Target, protein RnfH from Pseudomonadota: MAQINVEIVYATAYRQKIISLAVEEGTTAQQAVLAAKIADFFPEIDLNQLDLGIFSQPCRADTPLRDGDRVEIYRPLRCDPKEMRRQRARR

Starting nanobody binder, numbered sequentially rather than by an antibody scheme: QVQLVESGGGVVQPGRSLRLSCAASGSISSIYIMGWYRQAPGKQRELVASIYIGIDITNYADSVKGRFTISRDNSKNTMYLQMNSLKPEDTAVYYCYAYALREVSPYYDKPAGYWGQGTQVTVSS

Predicted starting complex, target first:
């Protein structure tokens, strides 16, 4: 069983944080995000509804990581202009 | 800075049990993983068990699964390794280790590793 090096990244228009971790081989994307405690820096992150990617490709939370992987946490909320217009039309 | 203090090693007969302890002190709030490595004479150091701090995720080497249990007392910042059904092959120096996050800049944290001095476990008939 060997250690691997991974990065956890979250970024907004104004701030970013990269957390480099040494983790055990077989650690999943979700486990590494939880170990990084990145929600302490960004309270908008919902640890129960993580939206993750590796190298700009969406991934499952239970994806086993490989050495050198960069796990990206996607922003939890996006406004959909079409959905907001539909909501206003129902008034 | 983190300091790790091990205890609980000794000489035991095969089939008996030992419990190792590792107490962490210093700047411990940023520790995200703790665990145990061991090194037998003439062999490379190998991971035995690890535990992620703040979540209940543990890992074990195949050779110890079902016999060893890693645990942590959150109130005392102490990690334990319960070693049951000990075999002569478990004879080694056991090292406690930890990784903590260290802020390099407001935008970037890196891991920093810490090791104890080691405690001898000898299993002989």
């Amino acid at each position: 069983m060997a250690q691997i090096n991974v990065e956890i990244v979250y970024a907004t228009a104004y701030r970013q944080k990269i957390i480099s971790l040494a983790v055990e081989e077989g650690t999943t994307a979700q486990q590494a995000v939880l170990a990084a405690k990145i929600a302490d820096f960004f309270p908008e992150i919902d640890l129960n509804q993580l939206d993750l990617g590796i190298f700009s490709q969406p991934c499952r939370a239970d994806t086993p990581l490989r050495d050198g992987d960069r796990v990206e946490i996607y922003r939890p909320l996006r406004c959909d202009p079409k959905e907001m217009r539909r909501q206003r039309a129902r008034r | 800075q983190v300091q790790l203090v091990e205890s609980g090693g000794g000489v035991v007969q095969p089939g008996r049990s030992l419990r190792l302890s590792c107490a962490a002190s210093g700047s411990i709030s940023s520790i995200y993983i703790m665990g145990w490595y061991r090194q037998a004479p003439g062999k490379q150091r190998e991971l035995v068990a690890s535990i992620y701090i703040g979540i209940d995720i543990t890992n074990y080497a195949d050779s110890v699964k079902g016999r060893f249990t890693i645990s942590r007392d959150n109130s005392k910042n102490t990690m334990y390794l319960q070693m049951n059904s000990l075999k002569p092959e478990d004879t080694a120096v056991y090292y406690c280790y930890a990784y903590a996050l260290r802020e390099v800049s407001p935008y970037y944290d890196k891991p920093a590793g810490y090791w104890g001095q080691g405690t001898q476990v000898t299993v002989s008939s």

Every structure and effect described here comes from computational prediction, not measurement.

## Position 109

Q: How does tyrosine in place of the binder's Asp109 change binding?

A: It sharply erodes predicted binding. Asp109, in CDR3, forms a salt bridge with target Lys17, rests against Ile19, and pairs its backbone with Ile18 and Ser20. The variant cannot be placed reliably, so lost charge and added bulk are only possible causes.

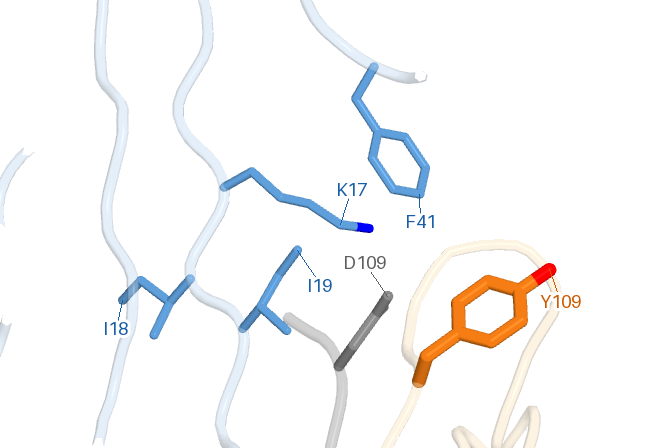
Tyrosine (orange) in place of Asp109 (gray), overlaid on the earlier pose, with target Lys17, Ile18, Ile19 and Phe41 in blue. Only one of the repeated predictions is pictured each time, with dashes for its possible hydrogen bonds; the text follows the consensus of the predictions, so the two can differ.

## Positions 57, 99 and 107

Q: Arginine in place of Ile57, threonine in place of Tyr99 and aspartate in place of Tyr107: better binder, worse or equivalent?

A: A far worse binder, by prediction. In the baseline, Ile57 touches target Gln31, Tyr99 hydrogen-bonds to target Gln3, and Tyr107 lies against target Gln16. No dependable complex emerges, and no single mutation can be blamed.

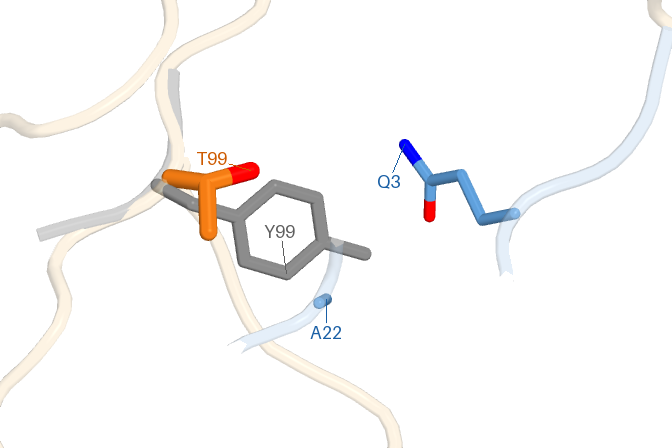
Threonine in place of Tyr99, overlaid on the earlier pose beside target Gln3 and Ala22.

## Position 99

Q: Is phenylalanine in place of Tyr99 worth synthesizing for tighter binding?

A: Probably not; predicted binding looks unchanged. Removing the hydroxyl costs the hydrogen bond to target Gln3, while the ring still meets Gln3 and Ala22. That bond appears dispensable, and the starting design remains the baseline.

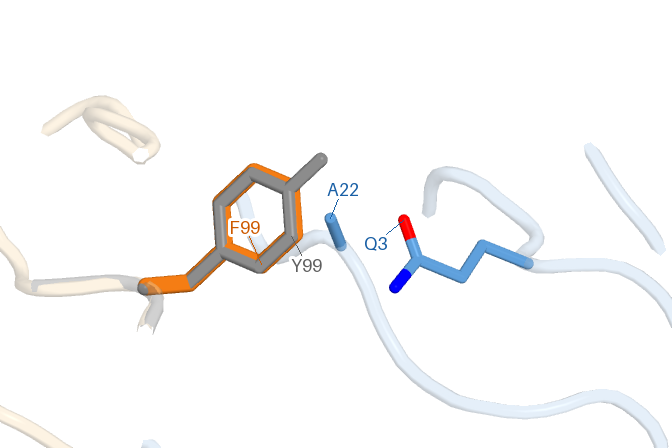
Phenylalanine in place of Tyr99, with target Gln3 and Ala22.

## Position 111

Q: Weaker or stronger: the binder with histidine in place of Pro111?

A: Much weaker, as modelled. Pro111 sits against target Ser20, Leu21 and Ala22, along a strand. The variant finds no clear placement; perhaps histidine's polar ring suits this patch poorly.

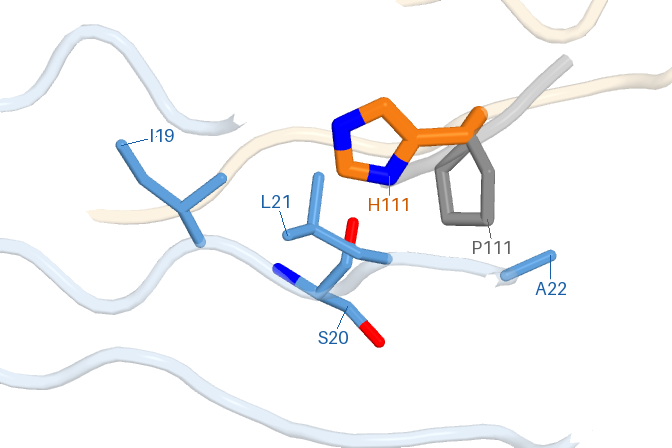
Histidine in place of Pro111, overlaid on the earlier pose beside target Ile19 through Ala22.

## Position 108

Q: What does asparagine in place of Tyr108 do to binding?

A: It greatly reduces expected binding. Tyr108 covers target Ile18 and Ser20. The new arrangement is uncertain, but a small polar amide probably cannot shield the hydrophobic isoleucine as an aromatic ring does.

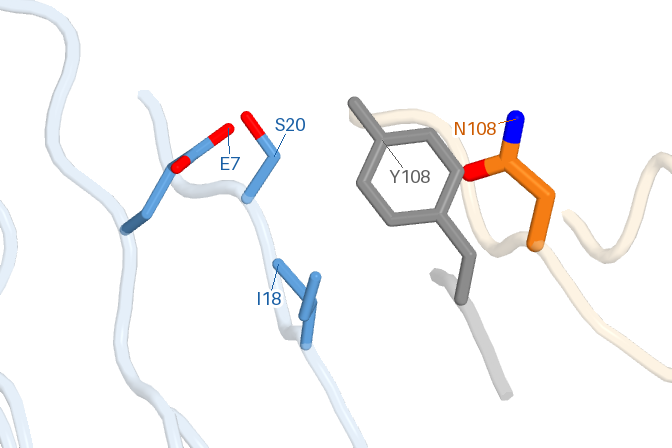
Asparagine in place of Tyr108, overlaid on the earlier pose beside target Glu7, Ile18 and Ser20.

## Positions 55, 97 and 107

Q: Leucine in place of Ile55, glutamine in place of Tyr97 and aspartate in place of Tyr107: better, worse or equivalent?

A: Far worse in predicted binding. The original side chains touch target Leu34, hydrogen-bond to Glu24 and lean on Gln16, respectively. Without a trustworthy structure for the variant, it is unclear which contacts suffer.

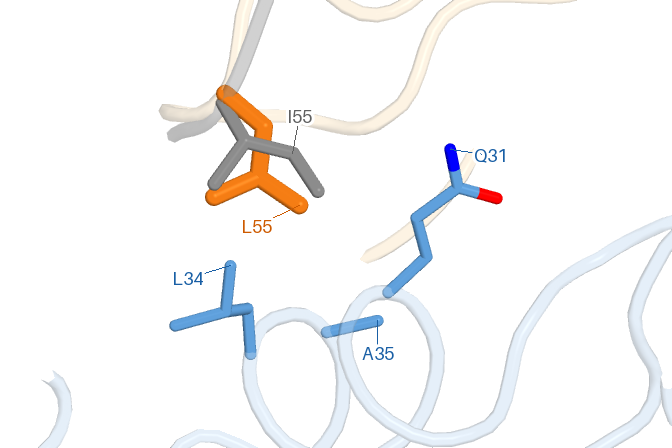
Leucine in place of Ile55, overlaid on the earlier pose beside target Gln31, Leu34 and Ala35.

## Position 107

Q: Is glycine in place of Tyr107 worth making for a tighter grip?

A: No, it is predicted to bind far worse. Tyr107 contacts target Gln16 and shares a backbone hydrogen bond with Ile18. Glycine could keep that bond in principle, but the variant has no settled placement. Added flexibility may loosen this stretch of CDR3.

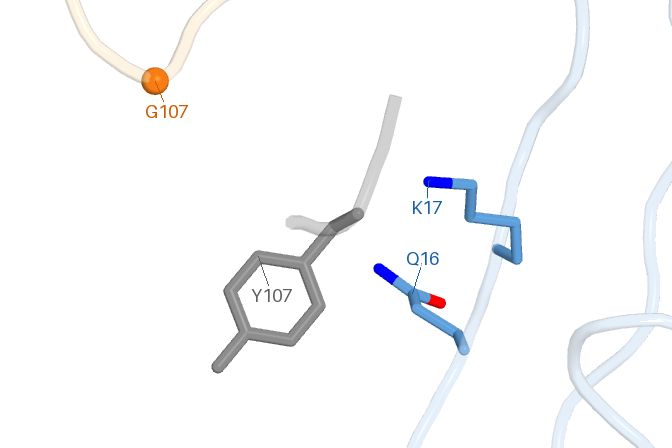
Glycine in place of Tyr107, overlaid on the earlier pose beside target Gln16 and Lys17.

## Position 55

Q: Weaker or stronger: leucine in place of Ile55, alone?

A: Neither, by prediction, so the baseline stays. Both side chains reach from CDR2 to Leu34 on a target helix, and either hydrophobic shape seems adequate. This points suspicion at positions 97 and 107 in the earlier combination.

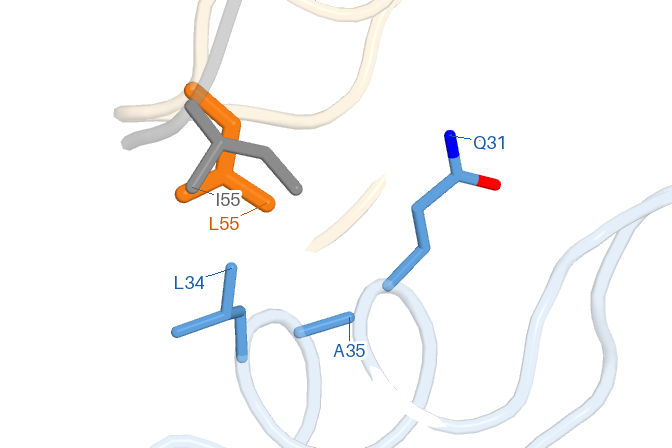
Leucine in place of Ile55, with target Gln31, Leu34 and Ala35.

## Positions 107, 109 and 113

Q: How does binding change with aspartate in place of Tyr107, serine in place of Asp109 and lysine in place of Gly113?

A: Together they boost predicted binding, and this variant becomes the baseline. Asp107 gives up contact with target Gln16, but both it and Ser109 preserve the backbone pairing. Ser109 hydrogen-bonds to target Lys17, whose salt bridge passes to binder Glu103. Lys113 only grazes target Gln3, which gains a hydrogen bond from binder Tyr97, while binder Ile33 loses contact with target Glu24.

No mutation earns the credit alone. Asp107 also appears in two unfavorable combinations, so a poor combination need not condemn each member.

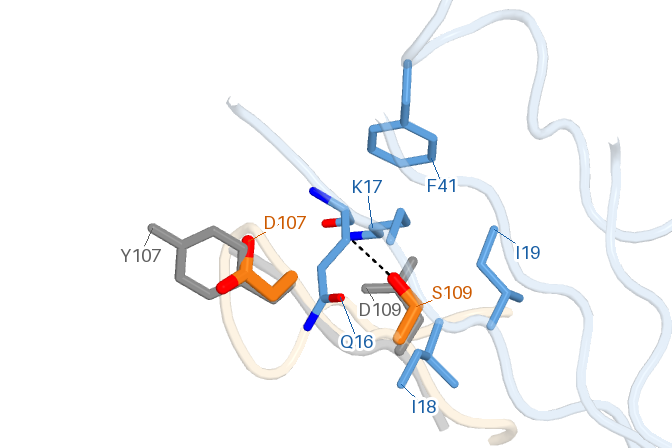
Serine in place of Asp109 and aspartate in place of Tyr107, with target Gln16 through Ile19.

## Positions 33, 52 and 97

Q: Lysine in place of Ile33, and phenylalanine in place of both Tyr52 and Tyr97: better, worse or equivalent?

A: Equivalent in computed binding, so none is kept. Lys33 adds a salt bridge to target Glu24 and hydrogen bonds to Gln3 and the Ala22 backbone. However, Phe52 loses hydrogen bonds to target Thr27 and the Glu24 backbone, and Phe97 loses those to target Gln3 and Glu24. Binder Tyr37 and Tyr99 also release Gln3. Gains and losses plausibly cancel.

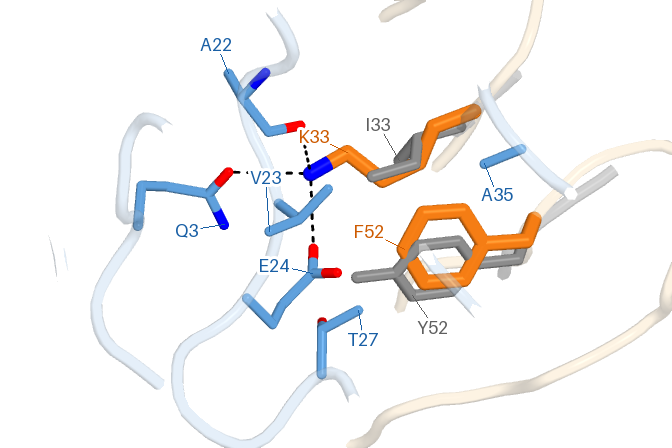
Phenylalanine in place of Tyr52 and lysine in place of Ile33, with target Gln3, Ala22, Glu24 and Thr27.

## Positions 30, 99 and 108

Q: Is a variant with glycine in place of Ser30, leucine in place of Tyr99 and glutamate in place of Tyr108 worth synthesizing?

A: No, expected binding is far weaker. Ser30 has no lasting contact, whereas Tyr99 engages target Gln3 and Ala22, and Tyr108 engages target Ile18 and Ser20. No reliable complex results. Losing the ring at 108 is a reasonable suspect, given the asparagine result, but is not isolated here.

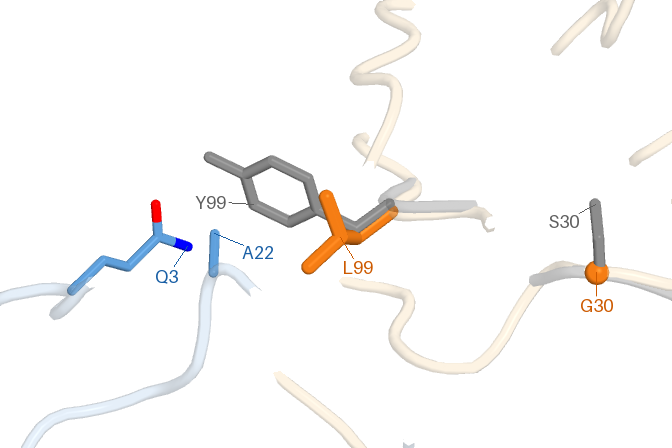
Leucine in place of Tyr99 and glycine in place of Ser30, overlaid on the earlier pose with target Gln3 and Ala22.

## Positions 57, 99 and 111

Q: Weaker or stronger: asparagine in place of both Ile57 and Tyr99, with tyrosine in place of Pro111?

A: Stronger, as modelled, and all three join the baseline. Asn57 hydrogen-bonds to target Gln31, and Asn99 to target Gln3 and the Ala22 backbone. Tyr111 lies against target Leu21 and Ala22, hydrogen-bonds to Asn5, and pairs its backbone with Ser20. Binder Lys110 also meets Ser20, although binder Tyr37 loses its bond to target Gln3.

Unlike proline, tyrosine has a backbone NH to donate. Extended strand pairing may therefore help, though the gain belongs to the combination.

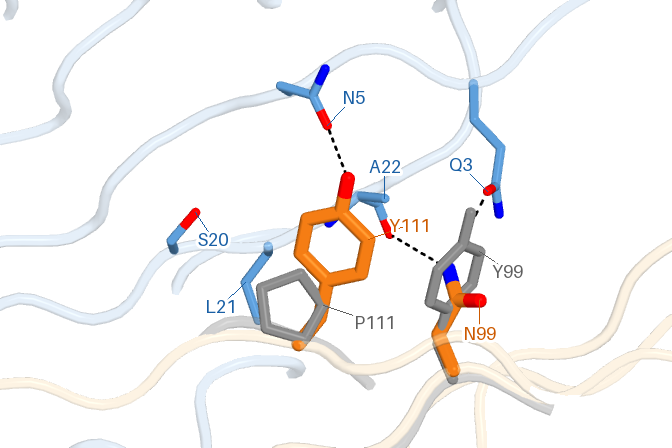
Tyrosine in place of Pro111 and asparagine in place of Tyr99, with target Gln3, Asn5 and Ser20 through Ala22.

## Positions 32, 33 and 111

Q: What happens with phenylalanine in place of Tyr32, histidine in place of Ile33 and isoleucine in place of Tyr111?

A: Predicted binding falls steeply. Tyr32 hydrogen-bonds to the target's Ala22 backbone and Tyr111 to target Asn5, while Ile33 only skims the surface. Both hydroxyls disappear, which may matter, but the variant's placement is too uncertain to tell.

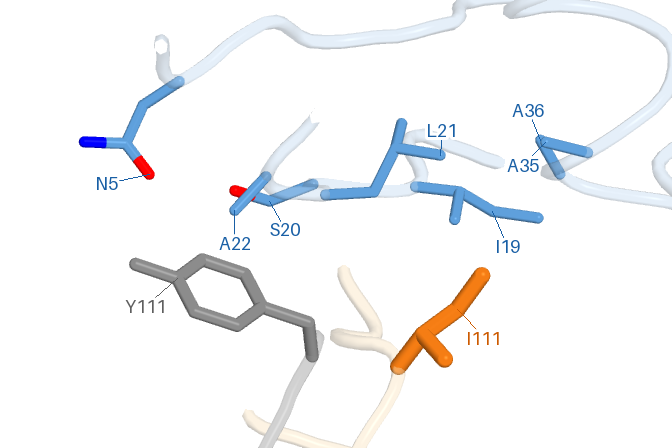
Isoleucine in place of Tyr111, with target Asn5 and Ile19 through Ala22.

## Position 111 revisited

Q: Arginine in place of Tyr111: better binder, worse or equivalent?

A: A much worse predicted binder. The tyrosine that reaches target Asn5, Leu21 and Ala22 gives way to a flexible, charged chain, and no convincing complex forms. Together with the histidine result, this suggests the patch prefers a more hydrophobic partner.

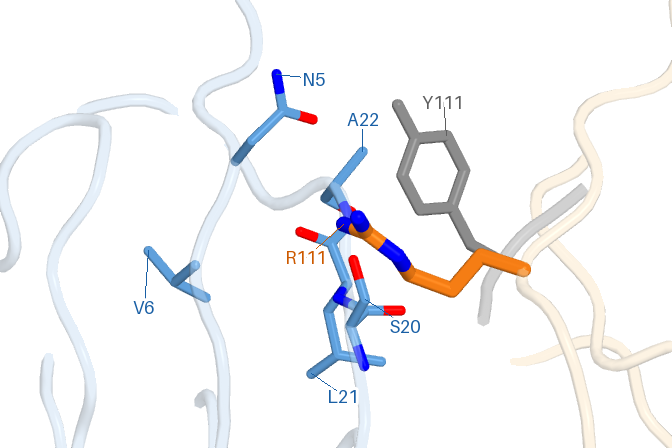
Arginine in place of Tyr111, overlaid on the earlier pose beside target Asn5, Leu21 and Ala22.

## Positions 30, 50 and 106

Q: Is it worth making glycine in place of Ser30, arginine in place of Ser50 and threonine in place of Pro106?

A: No, computed binding is far worse. In the baseline, Ser50 hydrogen-bonds to target Glu24, and the Pro106 backbone to target Lys17. The binder now shifts, and none of the new residues holds a contact. Binder Tyr52, Asn57 and Tyr97 lose hydrogen bonds too. Arginine may be too bulky despite complementing the glutamate's charge, or the loop may need proline's stiffness.

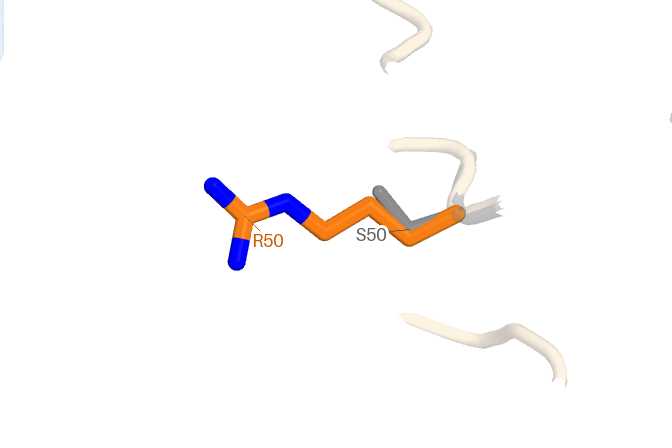
Arginine in place of Ser50, with the old binder laid onto the new pose and no target residue close enough to draw.

## Position 33

Q: Weaker or stronger: the binder with alanine in place of Ile33?

A: Stronger, by prediction, and it becomes the baseline. Ile33 merely brushes target Gln3 and Ala22 through Glu24, and alanine makes no persistent contact. Binder Tyr52, Asn57 and Asn99 even lose hydrogen bonds to target Thr27, Gln31 and Gln3, respectively. The contacts do not explain this gain.

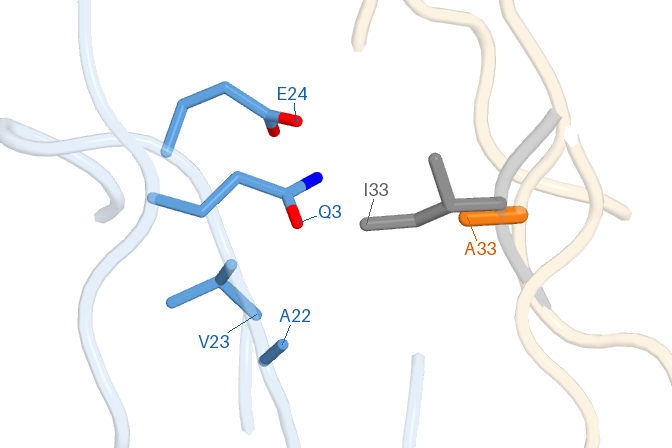
Alanine in place of Ile33, with target Gln3, Ala22, Val23 and Glu24.

## What the predictions favor

The best design carries Ala33, Asn57, Asn99, Asp107, Ser109, Tyr111 and Lys113, and is predicted to bind far better than the start, with a confidently modelled interface.

Final sequence: QVQLVESGGGVVQPGRSLRLSCAASGSISSIYAMGWYRQAPGKQRELVASIYIGIDNTNYADSVKGRFTISRDNSKNTMYLQMNSLKPEDTAVYYCYANALREVSPDYSKYAKYWGQGTQVTVSS

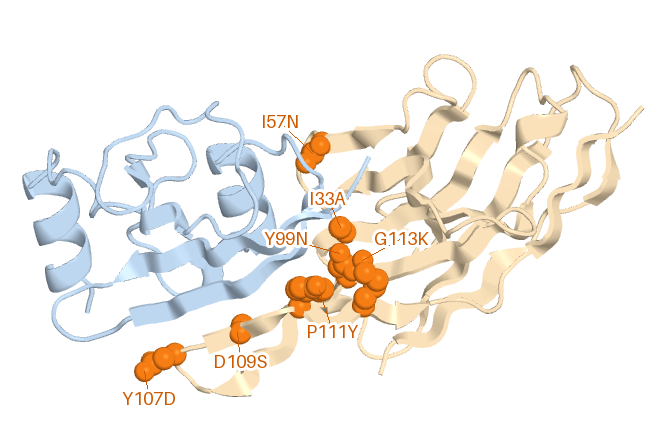
The final complex, with the target pale blue, the binder pale orange, and side chains differing from the start as orange spheres.

The predictions favor a CDR3 that pairs with the target's strand, joining the backbones of binder residues 107, 109 and 111 to target Ile18 and Ser20. They favor tyrosine at 108 over target Ile18, a small polar residue at 109 near target Lys17, and tyrosine at 111 spanning target Asn5 and Leu21. Binder Glu103 supplies the lysine's acidic partner.

Around this core, binder Tyr32, Tyr52 and Leu101 cover hydrophobic target residues, while binder Ser50, Tyr52 and Asn59 hydrogen-bond to target Glu24. Binder position 55 accepts isoleucine or leucine, and 33 does better with alanine than isoleucine.

In the binder, the predictions discourage glycine at 107, asparagine at 108, tyrosine at 109, and histidine or arginine at 111.